# A nanobody against a DUF4468 protein from Chryseobacterium koreense

A loop tryptophan, set among acidic residues, marks this site on the DUF4468 domain-containing protein of Chryseobacterium koreense. All structures and binding effects described here were inferred by computation, and none was observed experimentally.

Target sequence: MMPLKPFMILIMTILTFQSCRKNNDKIELAFEKEFSDSIKKNNAELFKYNYDELTPQKSYFVNSKLRFLKVHLGPELGSIDAKIYFDEKTKSIKKNVLRIIEVEDWKTEKLVDTIFVIYPNEKITHAYVNNKLATNKFNKRVYNWNKEFINNLKTDTEEKYNSR

Starting nanobody: QVQLVESGGGLVQAGGSLRLSCAASGFTTKSYTWRWYRQAPGKEREWVAAIDYLLPFEYYADSVKGRFTISRDNAKNTVYLQMNSLKPEDTAVYYCNVREKQRDGTYEEYWGQGTQVTVSA

Structure prediction before any mutation:
């Protein structure tokens, strides 16, 4: 009659430990919904091609102009997920929600999950950790890397779309 | 077939600097990790630094932090190791290493032949 309680306590302890893992899964879902809603609102046309030779990226065009871009890139350790909003008039990057899962310590291969929300025109970078805003401090290194990476993606995507 | 060619090794006095290069060819994907290893005489090969093709961050062994800088030029398929404030204990053969994710999801690992770095007192 009593053996079930020790087993259930062990299960609950394991589940409680797993539920305490640090990640951004909850706030990522909110950012994904925001992005999906923006695509629907604009009736954007989907265009796919394979940038990384492994995973097609998804780009979204409105009146033949690039408005949204979603990319997932999976290096050996970690991942990069970006949701890019382009300005309708200037076609510049308006906002990028960038999730980077990366190795914190190469020897232990411990992973860290950070979401950067980047507003290039305002030179703002917000960083989220554990589903909460961790810092408003401008991160010049991430901002510069993101700007270069996304500009290259934009150019390549527009060329592929125009030659379809 | 991926090939790696290191260059830039040599003899330098303690406190000096060297820049190693590793040029690669034959990648079929954009999903790979650059690594530098070194092996001193009589010691096991040890990891020195790493940088992914995609990630914006560099990683270093504790023994070289603040003195060595890894960087990449993706347009040239080249990785660099800038070594400053060199010490005699940095004397080793330095190896370039790459792990590339293949289209079937497996990884292939490639090694250069190594370049000798000698730091005299």
């Amino acid at each position: 009659m009593m053996p079930l309680k020790p087993f259930m306590i062990l299960i609950m302890t394991i589940l409680t430990f797993q539920s305490c893992r640090k990640n951004n899964d909850k706030i990522e879902l909110a950012f994904e919904k925001e992005f999906s809603d923006s695509i629907k609102k604009n009736n954007a046309e989907l265009f796919k091609y394979n940038y990384d030779e492994l995973t097609p990226q998804k780009s979204y065009f409105v009146n033949s102009k690039l408005r949204f871009l979603k990319v997932h890139l999976g290096p050996e350790l970690g991942s990069i997920d970006a949701k890019i909003y382009f300005d309708e008039k200037t076609k510049s990057i308006k906002k990028n929600v960038l999730r980077i899962i990366e190795v914190e310590d190469w020897k232990t291969e411990k992973l860290v999950d950070t979401i950067f929300v980047i507003y290039p025109n305002e030179k703002i970078t917000h960083a989220y950790v554990n589903n909460k805003l961790a810092t408003n401090k401008f991160n010049k290194r991430v901002y510069n890397w993101n700007k270069e990476f996304i500009n290259n993606l934009k150019t390549d995507t527009e060329e592929k779309y125009n030659s379809r | 077939q991926v090939q790696l060619v290191e260059s830039g090794g040599g003899l330098v006095q303690a406190g000096g600097s060297l820049r190693l290069s590793c040029a690669a060819s034959g990648f079929t994907t954009k999903s790979y990790t650059w690594r530098w290893y070194r092996q001193a005489p009589g010691k096991e090969r040890e990891w020195v630094a790493a940088i992914d093709y995609l990630l914006p961050f560099e990683y270093y062994a504790d023994s070289v932090k603040g003195r060595f800088t890894i960087s990449r030029d993706n347009a040239k398929n080249t990785v660099y190791l800038q070594m400053n404030s060199l010490k005699p204990e940095d004397t080793a053969v330095y190896y370039c290493n790459v792990r590339e994710k293949q289209r079937d999801g497996t990884y292939e690992e490639y090694w250069g032949q190594g370049t000798q770095v000698t730091v005299s007192a």

Numbering runs sequentially along each chain, not by an antibody scheme. The tryptophan, target W106, initially lay against binder R35, W47, A50 and Y59. All changes were made in the binder, and each variant was built on and compared with the best so far, called the working design.

1. T29Q left predicted binding about the same. In CDR1, T29 had rested against target L54, whereas glutamine found no lasting partner, suggesting that this contact mattered little. The starting sequence remained the working design.

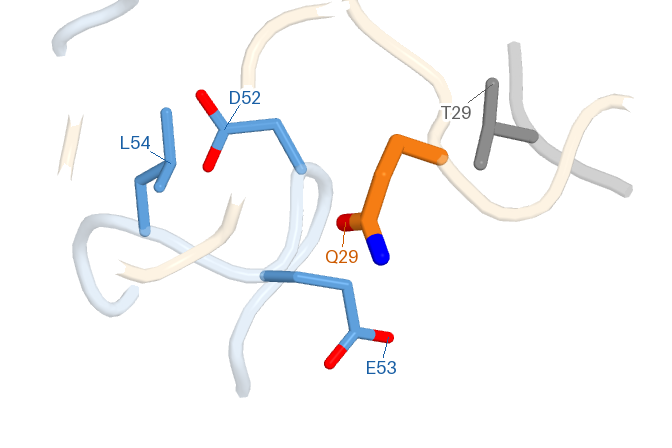
T29Q near target D52, E53 and L54, with the old side chain gray, the new one orange and target residues blue. Dashes in these pictures mark polar contacts in a single prediction; the text goes by what most predictions agree on, which may be fewer bonds.

2. F57R was predicted to stabilize the complex greatly. The CDR2 phenylalanine had packed against target I100 and E102. Arginine lay along E102 and E104, hydrogen-bonding through its own backbone to E102 and also to the backbone of E104, while binder L55, P56 and Y59 gained contacts. A long, positive hydrogen-bond donor probably suited this acidic stretch better than a ring. This became the working design.

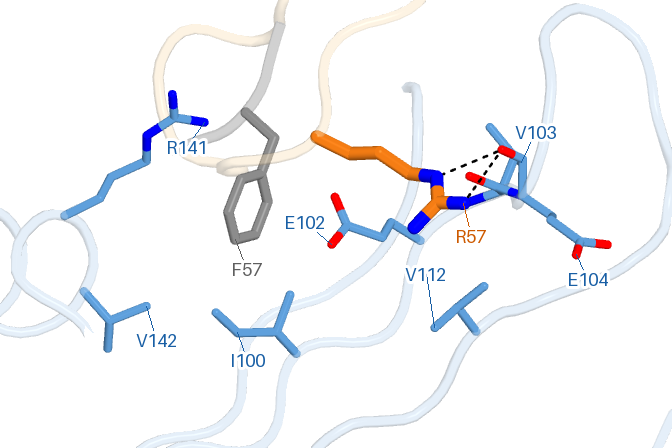
F57R beside target I100, E102 and E104.

3. L54P+L55A was expected to be a weaker binder. In CDR2, proline kept the contact with target L73 and reached F149, but lost the backbone hydrogen bond to W145. Leucine 55 had touched target P75, L77, G78, I80 and E102; alanine only grazed W145. Either loss could have contributed, and neither change was kept.

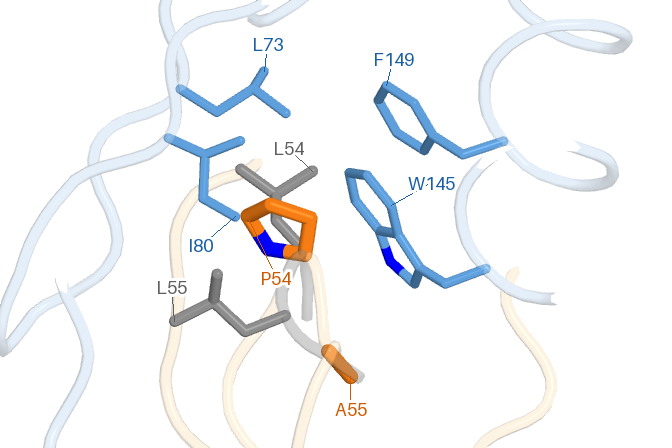
L54P+L55A with target L73, I80, W145 and F149.

4. L55F+R99L was strongly disfavored by the calculation and was dropped. Phenylalanine reached target I100 but gave up L77 and G78. In CDR3, leucine touched target K5 and E76 but could not preserve the salt bridge from R99 to E76. The effects of added bulk and lost charge could not be separated.

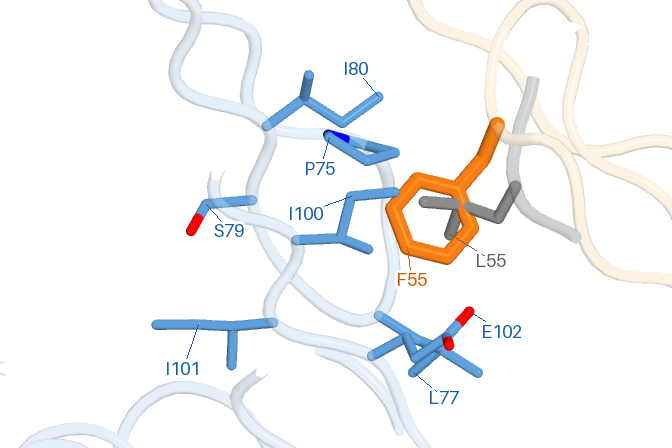
L55F among target P75, L77, I80 and I100.

5. D52F made predicted binding much weaker. The CDR2 aspartate had sat against target P75, and the variant could not be placed reliably on the target. A large ring may not have fitted there. Aspartate was retained.

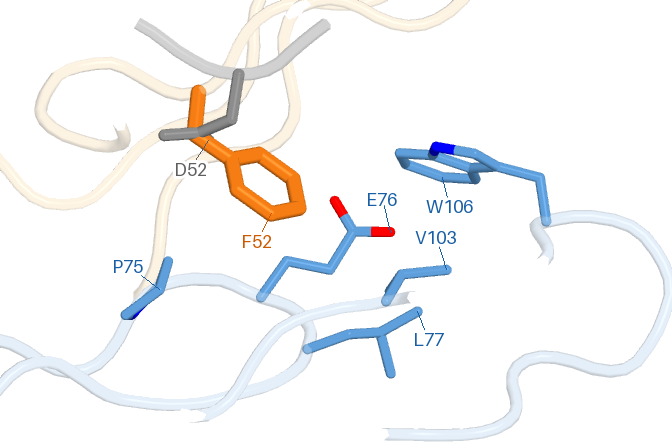
D52F near target P75, E76 and L77.

6. R35L was computed to be roughly neutral. In CDR1, leucine preserved the packing against target W106 while giving up the salt bridge to E76, so that bridge appeared dispensable. The working design kept arginine.

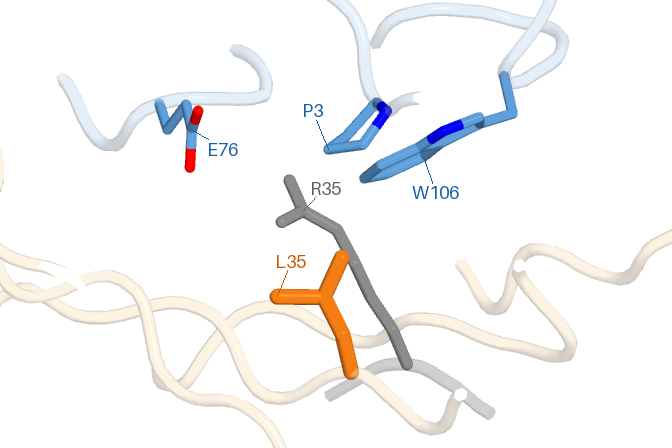
R35L with target E76 and W106.

7. L55V+E58D was predicted to destabilize the complex severely. Of the leucine's partners, valine kept only target I80. Binder E58 had merely brushed target R141, and aspartate made no steady contact. The backbone hydrogen bond from binder L54 to target W145 also disappeared. Shortening residue 55 may have unsettled CDR2, though it was not tested alone. Both changes were discarded.

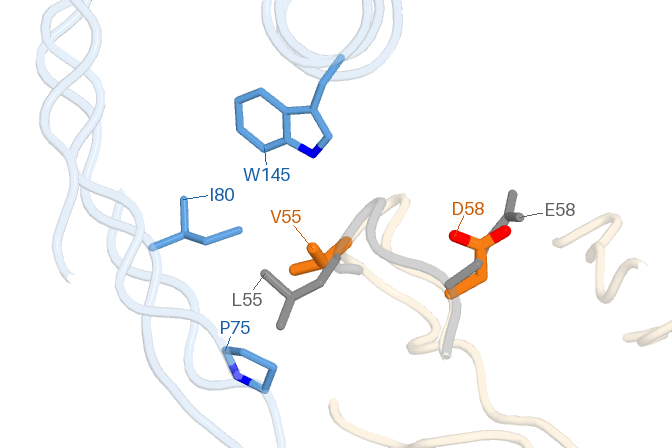
L55V+E58D with target P75, I80 and W145.

8. P56N was computed to be highly unfavorable. Proline had packed against target I100 and E102, with a backbone hydrogen bond to R141; the variant had no dependable binding geometry. The ring probably supplied both a nonpolar surface and a restraint on CDR2, and it stayed.

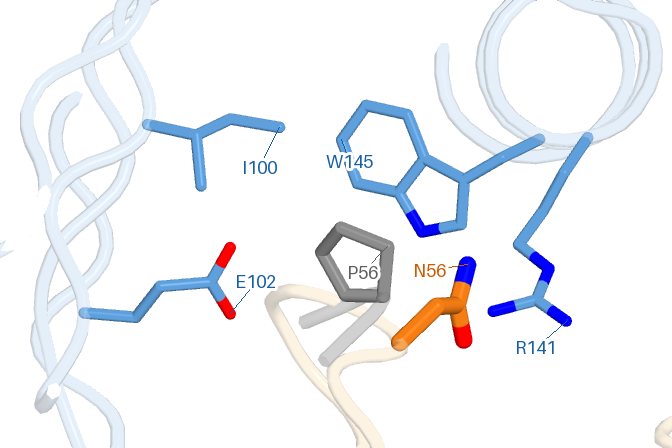
P56N near target I100, E102, R141 and W145.

9. S31D+L55Y+R57I was expected to be a far weaker binder. S31, in CDR1, had only skimmed target L54, G74 and P75, but the other changes replaced the well-packed leucine and the arginine bonded to target E102 and E104. No trustworthy arrangement emerged to distinguish their effects, and none was adopted.

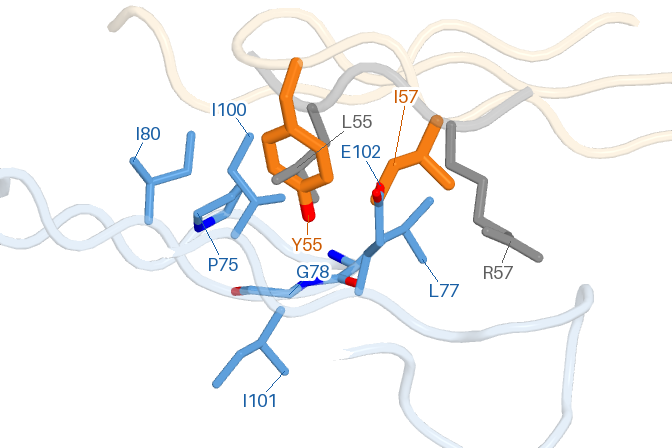
L55Y and R57I with target P75, I80, I100 and E102.

10. With R57Y, predicted binding was much weaker. Tyrosine still touched target E102, but the hydrogen bonds to E102 and E104 vanished, as did the neighboring contacts gained with arginine. Like the original phenylalanine, this ring seemed a poor match for the acidic surface. R57 stayed.

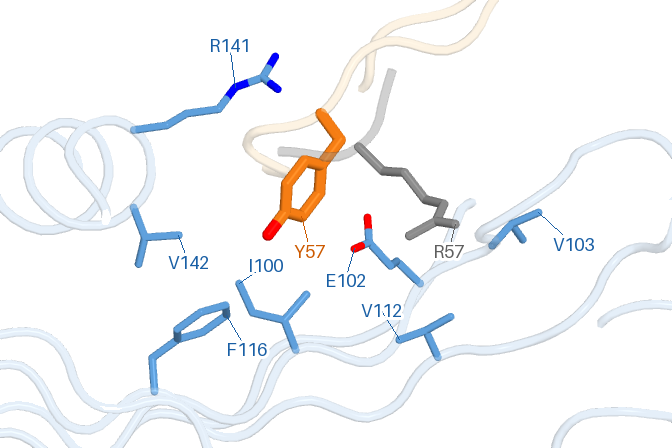
R57Y beside target I100, E102 and V103.

11. A50P was disfavored by the calculation. Both residues packed against target W106, but further along CDR2, L55 and P56 each lost a contact and R57 lost its backbone hydrogen bond to target E102. Proline may have distorted the base of the loop, and was not carried forward.

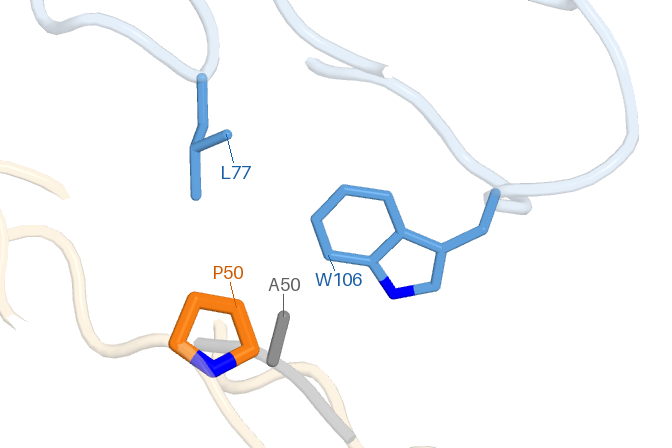
A50P with target L77 and W106.

12. K30S+R35I+L54F was predicted to stabilize the complex. In CDR1, serine touched target F149, whereas lysine had grazed Y51; isoleucine kept the W106 contact without the E76 salt bridge. Phenylalanine 54 retained the leucine's contacts and added target I80, N146 and F149, plus a backbone hydrogen bond to N146. Fuller packing in this largely nonpolar patch was a plausible cause, although no change was isolated. All three entered the working design.

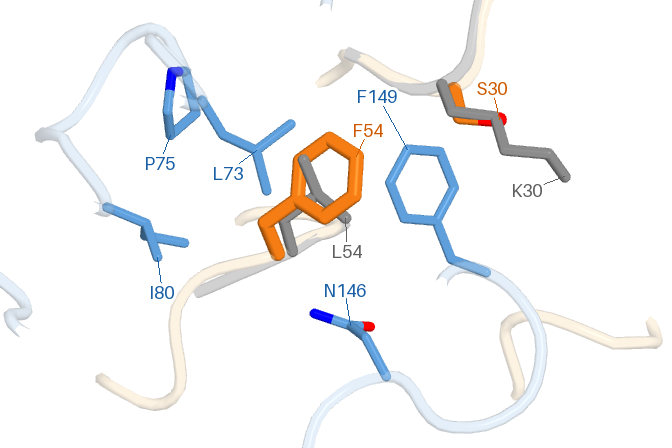
L54F and K30S with target L73, I80, N146 and F149.

13. L55R+Y107F+E109S was computed to be very unfavorable and was set aside. L55 had contacted target P75, L77 and I80; in CDR3, Y107 had touched target E76 and E109 had no regular partner. The variant's position on the target was uncertain. Placing a charge among the leucine's nonpolar neighbors was one possible cause.

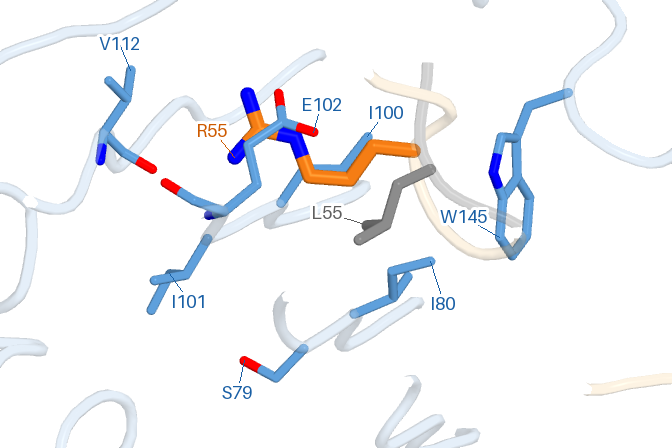
L55R near target I80, I100, E102 and W145.

14. For L55I+Y59E, predicted binding was far weaker, and no reliable complex was obtained. In CDR2, Y59 had covered target L77, V103, D105 and W106 and hydrogen-bonded to the V103 backbone. Glutamate would remove that ring and bring negative charge toward D105, while isoleucine would reshape the packing at 55. Neither was kept.

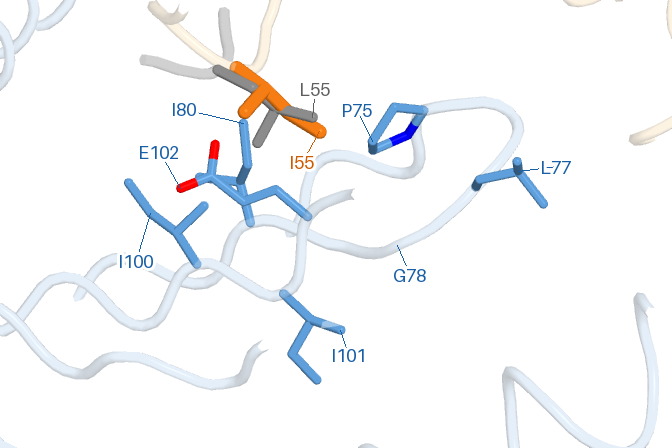
L55I among target P75, L77 and I80.

15. T33H+Y59V was predicted to destabilize the complex markedly. T33, in CDR1, had lightly touched target E76 and L77. Valine lacked the tyrosine's reach and hydroxyl, but with no credible placement of the variant, crowding by histidine was also possible. The working design was unchanged.

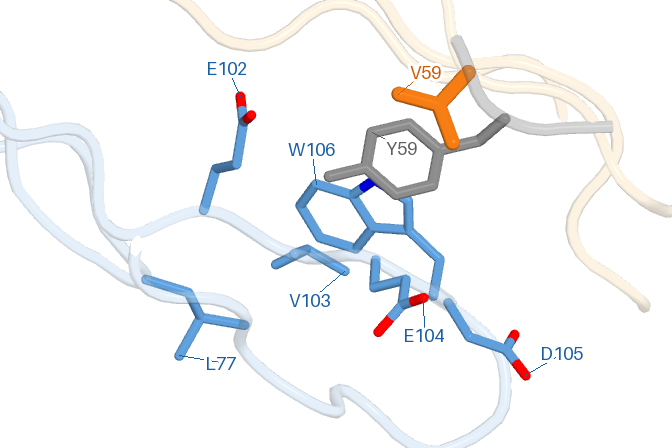
Y59V near target L77, V103, D105 and W106.

16. Y59H+K101G was heavily disfavored by the calculation. Histidine offered a smaller ring than tyrosine, and glycine removed the CDR3 lysine that hydrogen-bonded to the backbone of target G74. The binding geometry was again unresolved, leaving each change's share unknown. Both were rejected.

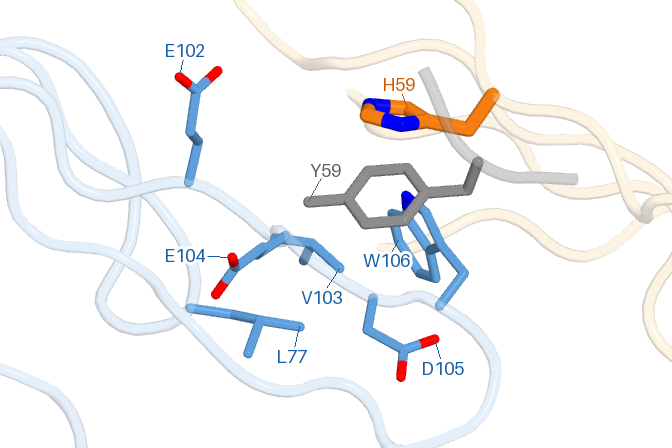
Y59H near target L77, V103, D105 and W106.

17. Y53N+Y107I was expected to be a stronger binder. In CDR2, asparagine grazed target N146 as tyrosine had; in CDR3, isoleucine likewise kept the packing against target E76. Binder R99 lost its packing there but retained the salt bridge. These contacts did not explain the gain. The variant became the working design.

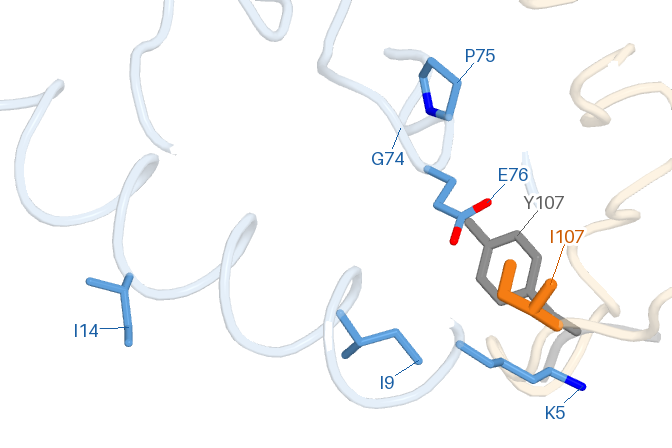
Y107I near target K5, G74, P75 and E76.

The best design overall carried K30S+R35I+Y53N+L54F+F57R+Y107I. It had a confidently modelled interface and was predicted to bind far more strongly than the starting nanobody.

Final nanobody: QVQLVESGGGLVQAGGSLRLSCAASGFTTSSYTWIWYRQAPGKEREWVAAIDNFLPREYYADSVKGRFTISRDNAKNTVYLQMNSLKPEDTAVYYCNVREKQRDGTIEEYWGQGTQVTVSA

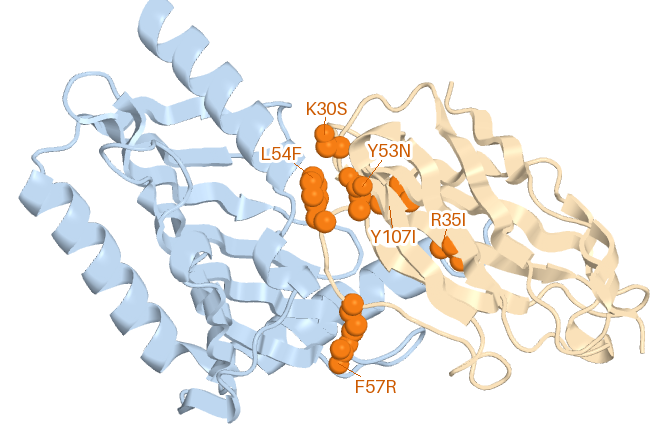
The final complex, with the target pale blue, the binder pale orange and side chains that differ from the start as orange spheres.

For this target, the predictions favored an interface carried by CDR2. The clearest preferences, from single changes, were arginine at binder 57 along target E102 and E104, proline at 56 against target I100, aspartate over phenylalanine at 52, and alanine over proline at 50. Combined changes supported an aromatic ring at 54 against target L73, I80 and F149, leucine at 55 against target P75, L77 and I80, and tyrosine at 59 against target V103 and W106.

Outside CDR2, the calculations tolerated glutamine at binder 29 and an aliphatic side chain at 35 against target W106, and the best design had isoleucine at 107. Binder R99 and K101 retained polar links to target E76 and G74, though neither was tested alone. The predictions argued against rings at 52 or 57, proline at 50 and loss of P56. Replacing L55 or Y59 also looked risky: every variant that did so had weaker predicted binding, although each carried other changes too.